An arginine dominated the binding site on this target, a DUF4065 domain-containing protein. It lay beside a patch of leucines and isoleucines, with an aspartate and several alanines on the far side. A 72-residue minibinder met this surface with its second and third helices and the loop between them. The structures and binding effects described here were all computed, and none was measured.

Target sequence: MKRLQRDAVILSLIENLRAKGSWCGETHIQKATYFIQELLGVPLEFEFVLYKHGPYSFDLSDELTAMRADALLKLQPQPYPYGPSFSHTIGSKLIKKRYPKTLKKYNPMVRFIADKLGDKGVTELERLATALYVTREINIDNSIESRAQCIHKLKPHVSLDEARDAIRAVDIFIEESGDV

Starting binder: GPLEIYAAIKAFLDAVEEKYGPERVVELYFHVDDGGKAESEEEPVSPEELRFFRVVRKLQLIAVLMEKKYGL

This is the structural model for those sequences.
Amino acid sequence: MKRLQRDAVILSLIENLRAKGSWCGETHIQKATYFIQELLGVPLEFEFVLYKHGPYSFDLSDELTAMRADALLKLQPQPYPYGPSFSHTIGSKLIKKRYPKTLKKYNPMVRFIADKLGDKGVTELERLATALYVTREINIDNSIESRAQCIHKLKPHVSLDEARDAIRAVDIFIEESGDV
Amino acid sequence: GPLEIYAAIKAFLDAVEEKYGPERVVELYFHVDDGGKAESEEEPVSPEELRFFRVVRKLQLIAVLMEKKYGL
């Protein structure tokens, strides 16, 4: 996918997340982008690595900065304890007009991810993204218990019960994603 | 200092936006980017506009990086 086509998809994802109540801080966008790419196979071509708060892409962080520079996004500071959030610009409308075919193709995937993740806070998103990571990237026994134990080892502050719940949720997302 | 440089860059970018309008600035950014061909019709862009907006876009990136670094 070309850079501006990717940007159009990212902007559509942010719009749909916000409509579902997402704060749309960097963590929310990082985890939602991880899911649309790795659960649904949207070819955004970001490299995700397991980092302090689950899967994270440094090249997506760089792209969000570049999108701010292209006037496609604004980053709005917020009072403590809230982190900054991304908001749309006139450029967000213009890129939609430029890539209507790309958006027609991927908007069903965008809506699916926003429906599943848009109301979730950063700690739940971390657990869900780590659960998808363990399921797709780590070559282990695919049982709920084995994957949950792997999450707990990677992230000791995630309890085994929280890890099991995240794995169960991701398994439901995988099952439901078959029709997207 | 860096804050004075930032203020000068922002004043220049504001003047560019006032001269061209916010929509035309973004459209010109699309043309200087190698990010892909439009799927819709586009207005033509002169070689002079492209050369100028390559500089404008670089300055906009510098301003954003300074905002990120200094919490602006």

Each mutant carried one edit to the parent sequence, meaning the best design up to that point.

## Mutant K37I

The binder's loop residue Lys37 only grazed the target's Arg98 and Tyr99. With K37I applied, predicted binding was maintained. Isoleucine kept a faint contact with Tyr99, suggesting that neither side chain contributed much. The parent sequence stayed unchanged.

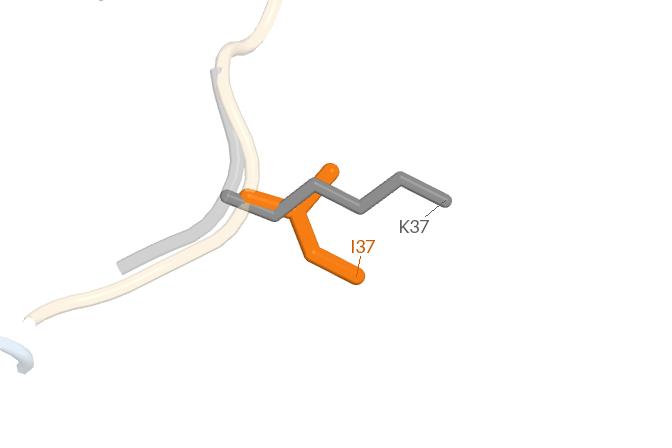
K37I is shown with the old side chain gray and the new one orange; target residues, blue in other close-ups, are too distant to appear. In every panel, a dashed line is a polar contact in that particular model; the description keeps to bonds found in a majority of the models.

## Mutant Y29N

Tyr29, on the binder's second helix, lay against the target's Asp70. According to the prediction, Y29N made the binder better at holding the target. The smaller asparagine hardly reached Asp70. Perhaps the bulky ring had crowded a carboxylate that preferred water or a charged partner. Asn29 entered the parent sequence.

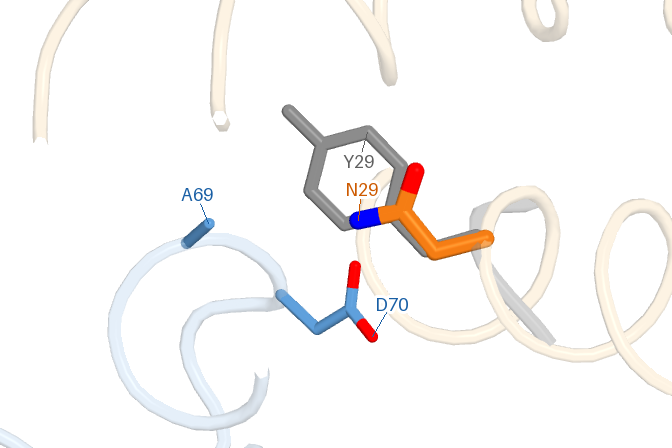
Y29N is shown near the target's Ala69 and Asp70.

## Mutant Q60E

Gln60, on the binder's third helix, rested on the target's Ala69. Q60E was computed to be binding-neutral. Glutamate gave up that contact and placed a negative charge near the target's Asp70, apparently at little net cost. It was not kept.

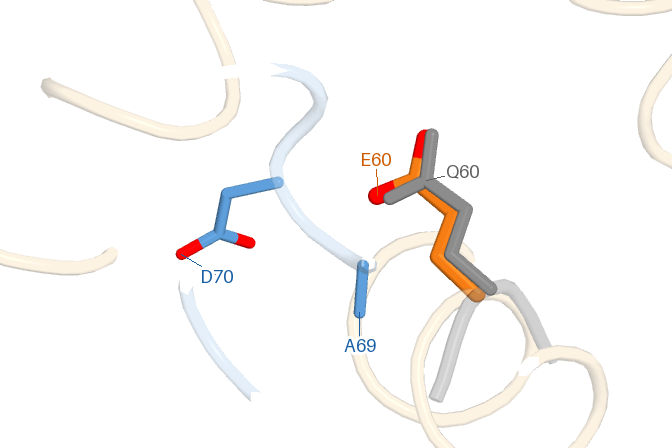
Q60E is shown with the target's Ala69 and Asp70.

## Mutant K68N

Farther along that helix, Lys68 touched and hydrogen-bonded to the target's Thr65. With K68N applied, modelled binding held steady. Asparagine bonded to the target's Arg68 instead, so one polar contact may have replaced another. The parent sequence retained lysine.

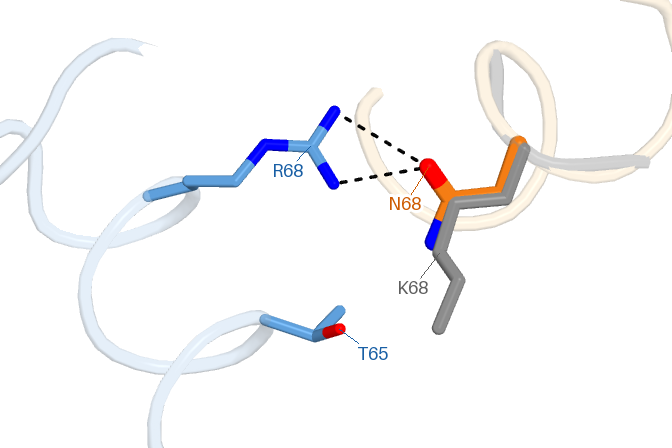
K68N is shown with the target's Thr65 and Arg68.

## Mutant F30Q

Phe30, on the binder's second helix, nestled among the target's Leu4, Leu72, Leu94, Ile95 and Arg98. According to the prediction, F30Q made the binder far worse at holding the target. Glutamine reached only Leu4 and Arg98. A polar amide probably could not replace the ring as cover for this hydrophobic patch, and the edit was discarded.

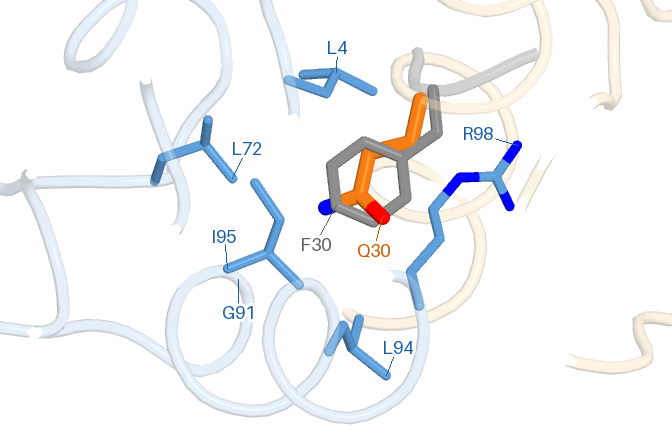
F30Q is shown among the target's Leu4, Leu72, Leu94, Ile95 and Arg98.

## Mutant E42V

In the binder's loop, Glu42 formed a salt bridge with the target's Arg98. E42V was binding-neutral in the model. Valine merely brushed the arginine, while the binder's Gly35 gained a backbone hydrogen bond to the target's Leu4. The bridge seemed dispensable, as exposed ion pairs often are, but Glu42 stayed.

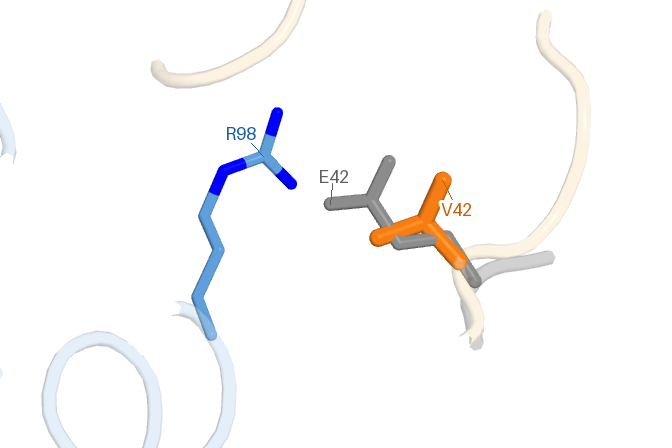
E42V is shown beside the target's Arg98.

## Mutant V26M

Val26, on the binder's second helix, sat against the target's Gly91 and Leu94. With V26M applied, predicted binding was sharply reduced. Methionine additionally reached the target's Ala71 and Ile90, but the binder's Lys68 lost its hydrogen bond to the target's Thr65. The longer side chain probably overfilled a tight space, so extra contact did not mean a better fit. Valine remained.

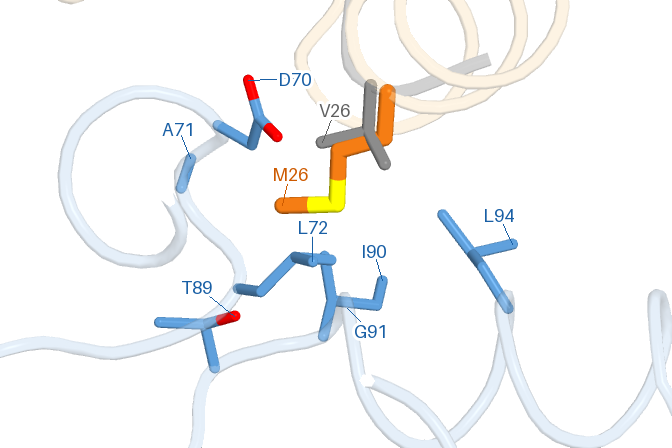
V26M is shown with the target's Ala71, Ile90, Gly91 and Leu94.

## Mutant K37S

The binder's Lys37 lightly touched the target's Lys2, Arg98 and Tyr99 in the current parent sequence. According to the prediction, K37S left the binder no better or worse at holding the target. Ser37 hydrogen-bonded through its backbone to Lys2 and Tyr99. As with isoleucine, side-chain identity seemed unimportant here, and the edit was not adopted.

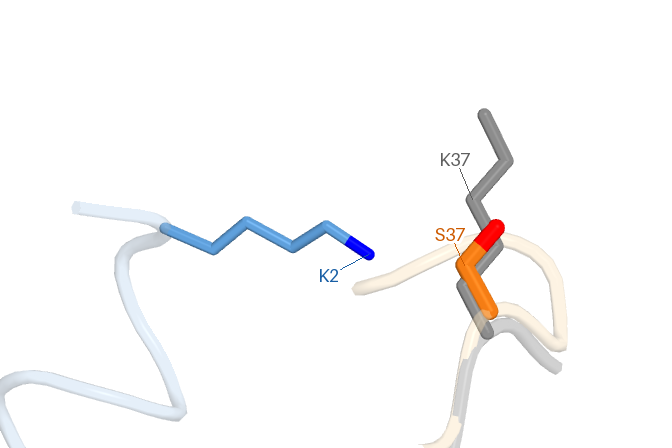
K37S is shown near the target's Lys2.

## Mutant V64P

Val64, on the binder's third helix, leaned on the target's Arg68 and Ala69. V64P was a predicted loss for binding. Proline scarcely met Ala69, and the binder's Gln60 and Leu61 also lost their contact with it. Lacking a backbone NH, proline likely distorted the helix and unseated its neighbours. The edit was dropped.

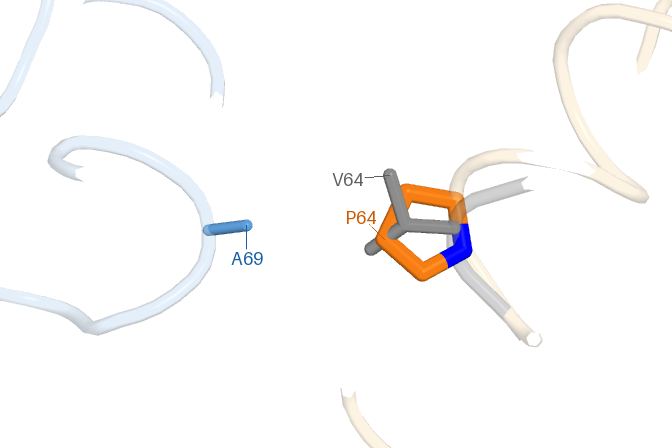
V64P is shown by the target's Ala69, with the old binder laid onto the new pose.

## Mutant D34Y

Asp34, ending the binder's second helix, touched the target's Leu4, formed a salt bridge with Arg98 and hydrogen-bonded to Tyr99. With D34Y applied, binding was expected to weaken. Tyrosine lost all of these and only skimmed the target's Arg3. A short acidic side chain apparently suited this spot better than a large neutral ring, and aspartate was retained.

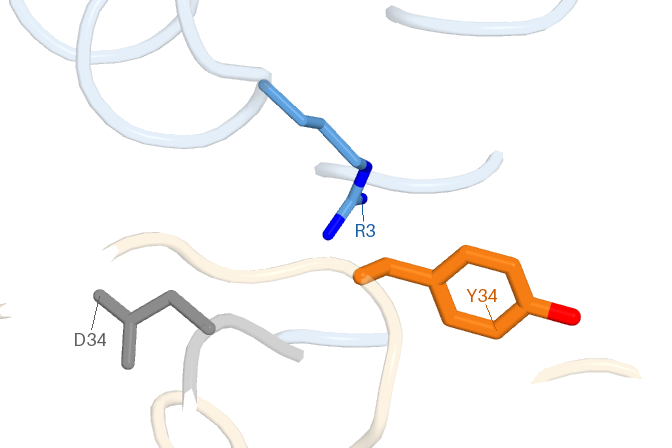
D34Y is shown by the target's Arg3, with the old binder laid onto the new pose.

## Mutant F30R

F30R replaced the binder's ring that lay between the target's Leu4, Leu72, Leu94, Ile95 and Arg98. According to the prediction, it made the binder worse at holding the target. Like glutamine, arginine touched only Leu4 and Arg98, and it also set a positive charge beside the latter. Lost hydrophobic packing was the likely shared cause. Phe30 stayed.

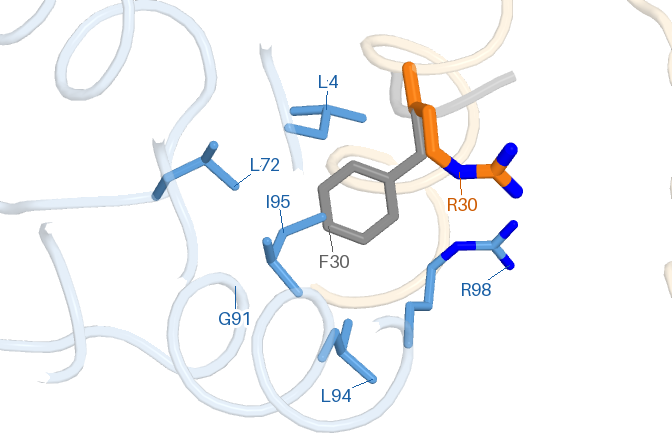
F30R is shown with the target's Leu4, Leu72, Leu94, Ile95 and Arg98.

## Mutant R57K

Arg57, on the binder's third helix, formed a salt bridge with the target's Asp70 while lying near the like-charged Arg3. R57K was a computed gain for binding. Lysine kept both relationships, and in the binder's loop Glu39 traded packing on the target's Pro100 for Thr102. These contacts did not clearly explain the gain. Lys57 joined the parent sequence.

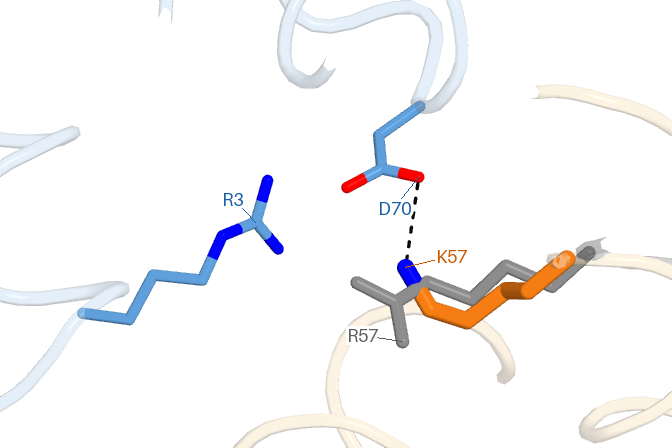
R57K is shown with the target's Arg3 and Asp70.

## Mutant S40T

The binder's loop residue Ser40 hydrogen-bonded to the backbone of the target's Lys97. With S40T applied, predicted binding was about the same. Threonine preserved the bond and added contact with the target's Pro100, so the shared hydroxyl probably mattered more than the extra methyl. Serine was left in place.

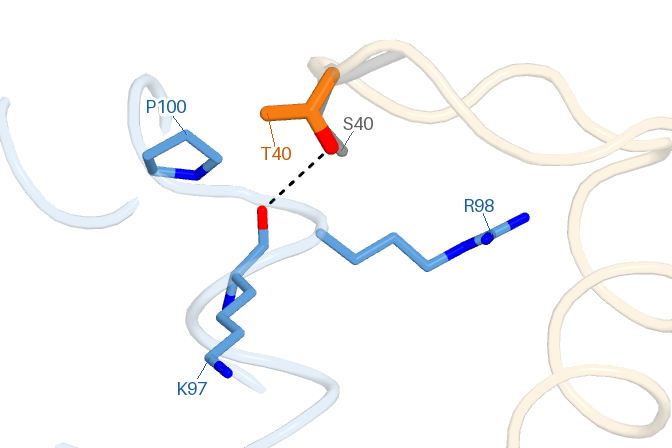
S40T is shown with the target's Lys97, Arg98 and Pro100.

## Mutant F30N

F30N put a short amide where the binder's Phe30 had met the target's Leu4, Leu72, Leu94, Ile95 and Arg98. According to the prediction, the binder became worse at holding the target. Contact with Leu72, Leu94 and Ile95 vanished again, pointing to a need for nonpolar bulk. The contacts did not reveal why glutamine had fared worse still. The edit was rejected.

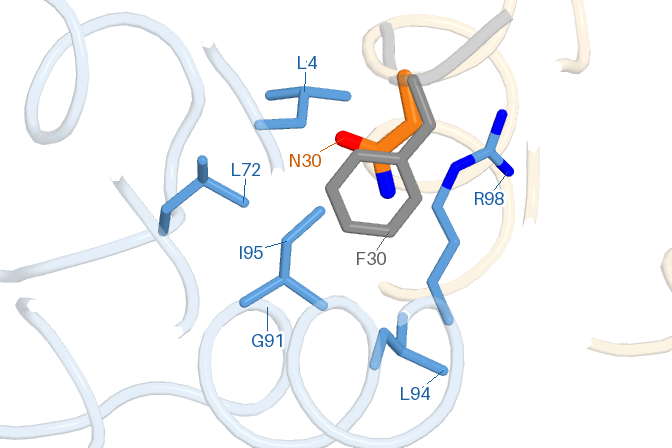
F30N is shown facing the target's Leu4, Leu72, Leu94, Ile95 and Arg98.

## Mutant K57H

The binder's Lys57 paired with the target's Asp70, close to Arg3. K57H was a modelled loss for binding. Histidine offered Asp70 only a hydrogen bond, and the binder's Asp34 lost its salt bridge to the target's Arg98. Histidine is shorter and usually uncharged, so pairing with Asp70 probably outweighed relief from repulsion by Arg3. Lysine was kept.

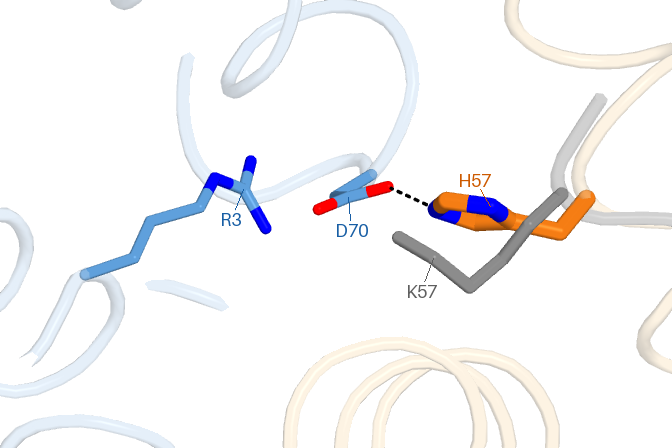
K57H is shown with the target's Arg3 and Asp70.

## Mutant A38L

Ala38, in the binder's loop, lay against the target's Arg98. With A38L applied, predicted binding was reduced. Leucine also touched the target's Tyr99, but the binder's Asp34 lost its contacts with Leu4, Arg98 and Tyr99. Although the binder's Glu27 gained a salt bridge to Arg98, the added bulk seemed to disrupt a better arrangement. Alanine remained.

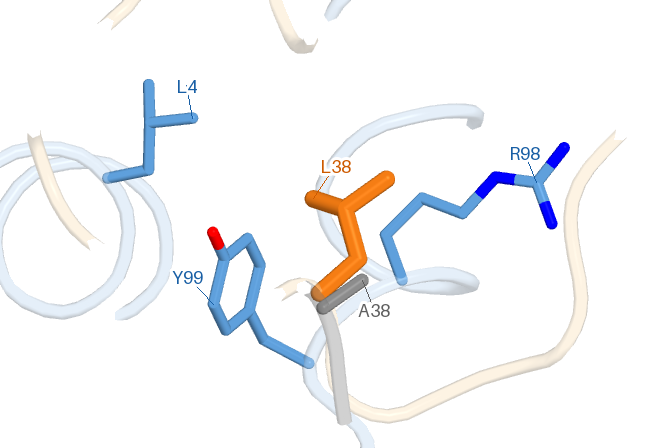
A38L is shown with the target's Leu4, Arg98 and Tyr99.

## What the predictions favored

The best design carried Y29N and R57K. Its predicted binding was far better than the starting binder's, and its interface was modelled with confidence.

Final binder: GPLEIYAAIKAFLDAVEEKYGPERVVELNFHVDDGGKAESEEEPVSPEELRFFRVVKKLQLIAVLMEKKYGL

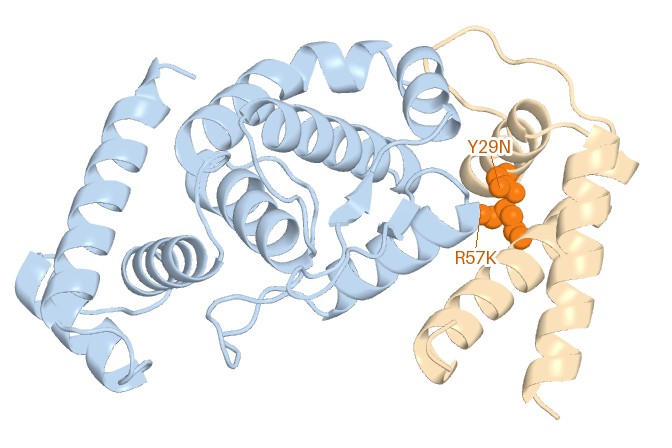
The final complex shows the target in pale blue and the binder in pale orange, with side chains that differ from the start as orange spheres.

The predictions favored a closely fitted hydrophobic centre: the binder's Phe30 on the target's leucine-rich patch, and compact Val26 against the target's Gly91 and Leu94. Around the target's Arg98, they favored acidic Asp34 and small Ala38 on the binder. Opposite the target's Asp70, they preferred lysine at binder position 57 and asparagine over tyrosine at 29. The binder's Val64 supported packing on the target's Ala69, while Glu39, never edited, hydrogen-bonded extensively around the target's Arg98 to Thr102.

Binder positions 37, 40, 42, 60 and 68 tolerated the substitutions tried. The changes to avoid, by these predictions, were polar or charged side chains at 30, added bulk at 26 or 38, tyrosine for the acid at 34, histidine for the positive charge at 57, and proline in the helix at 64.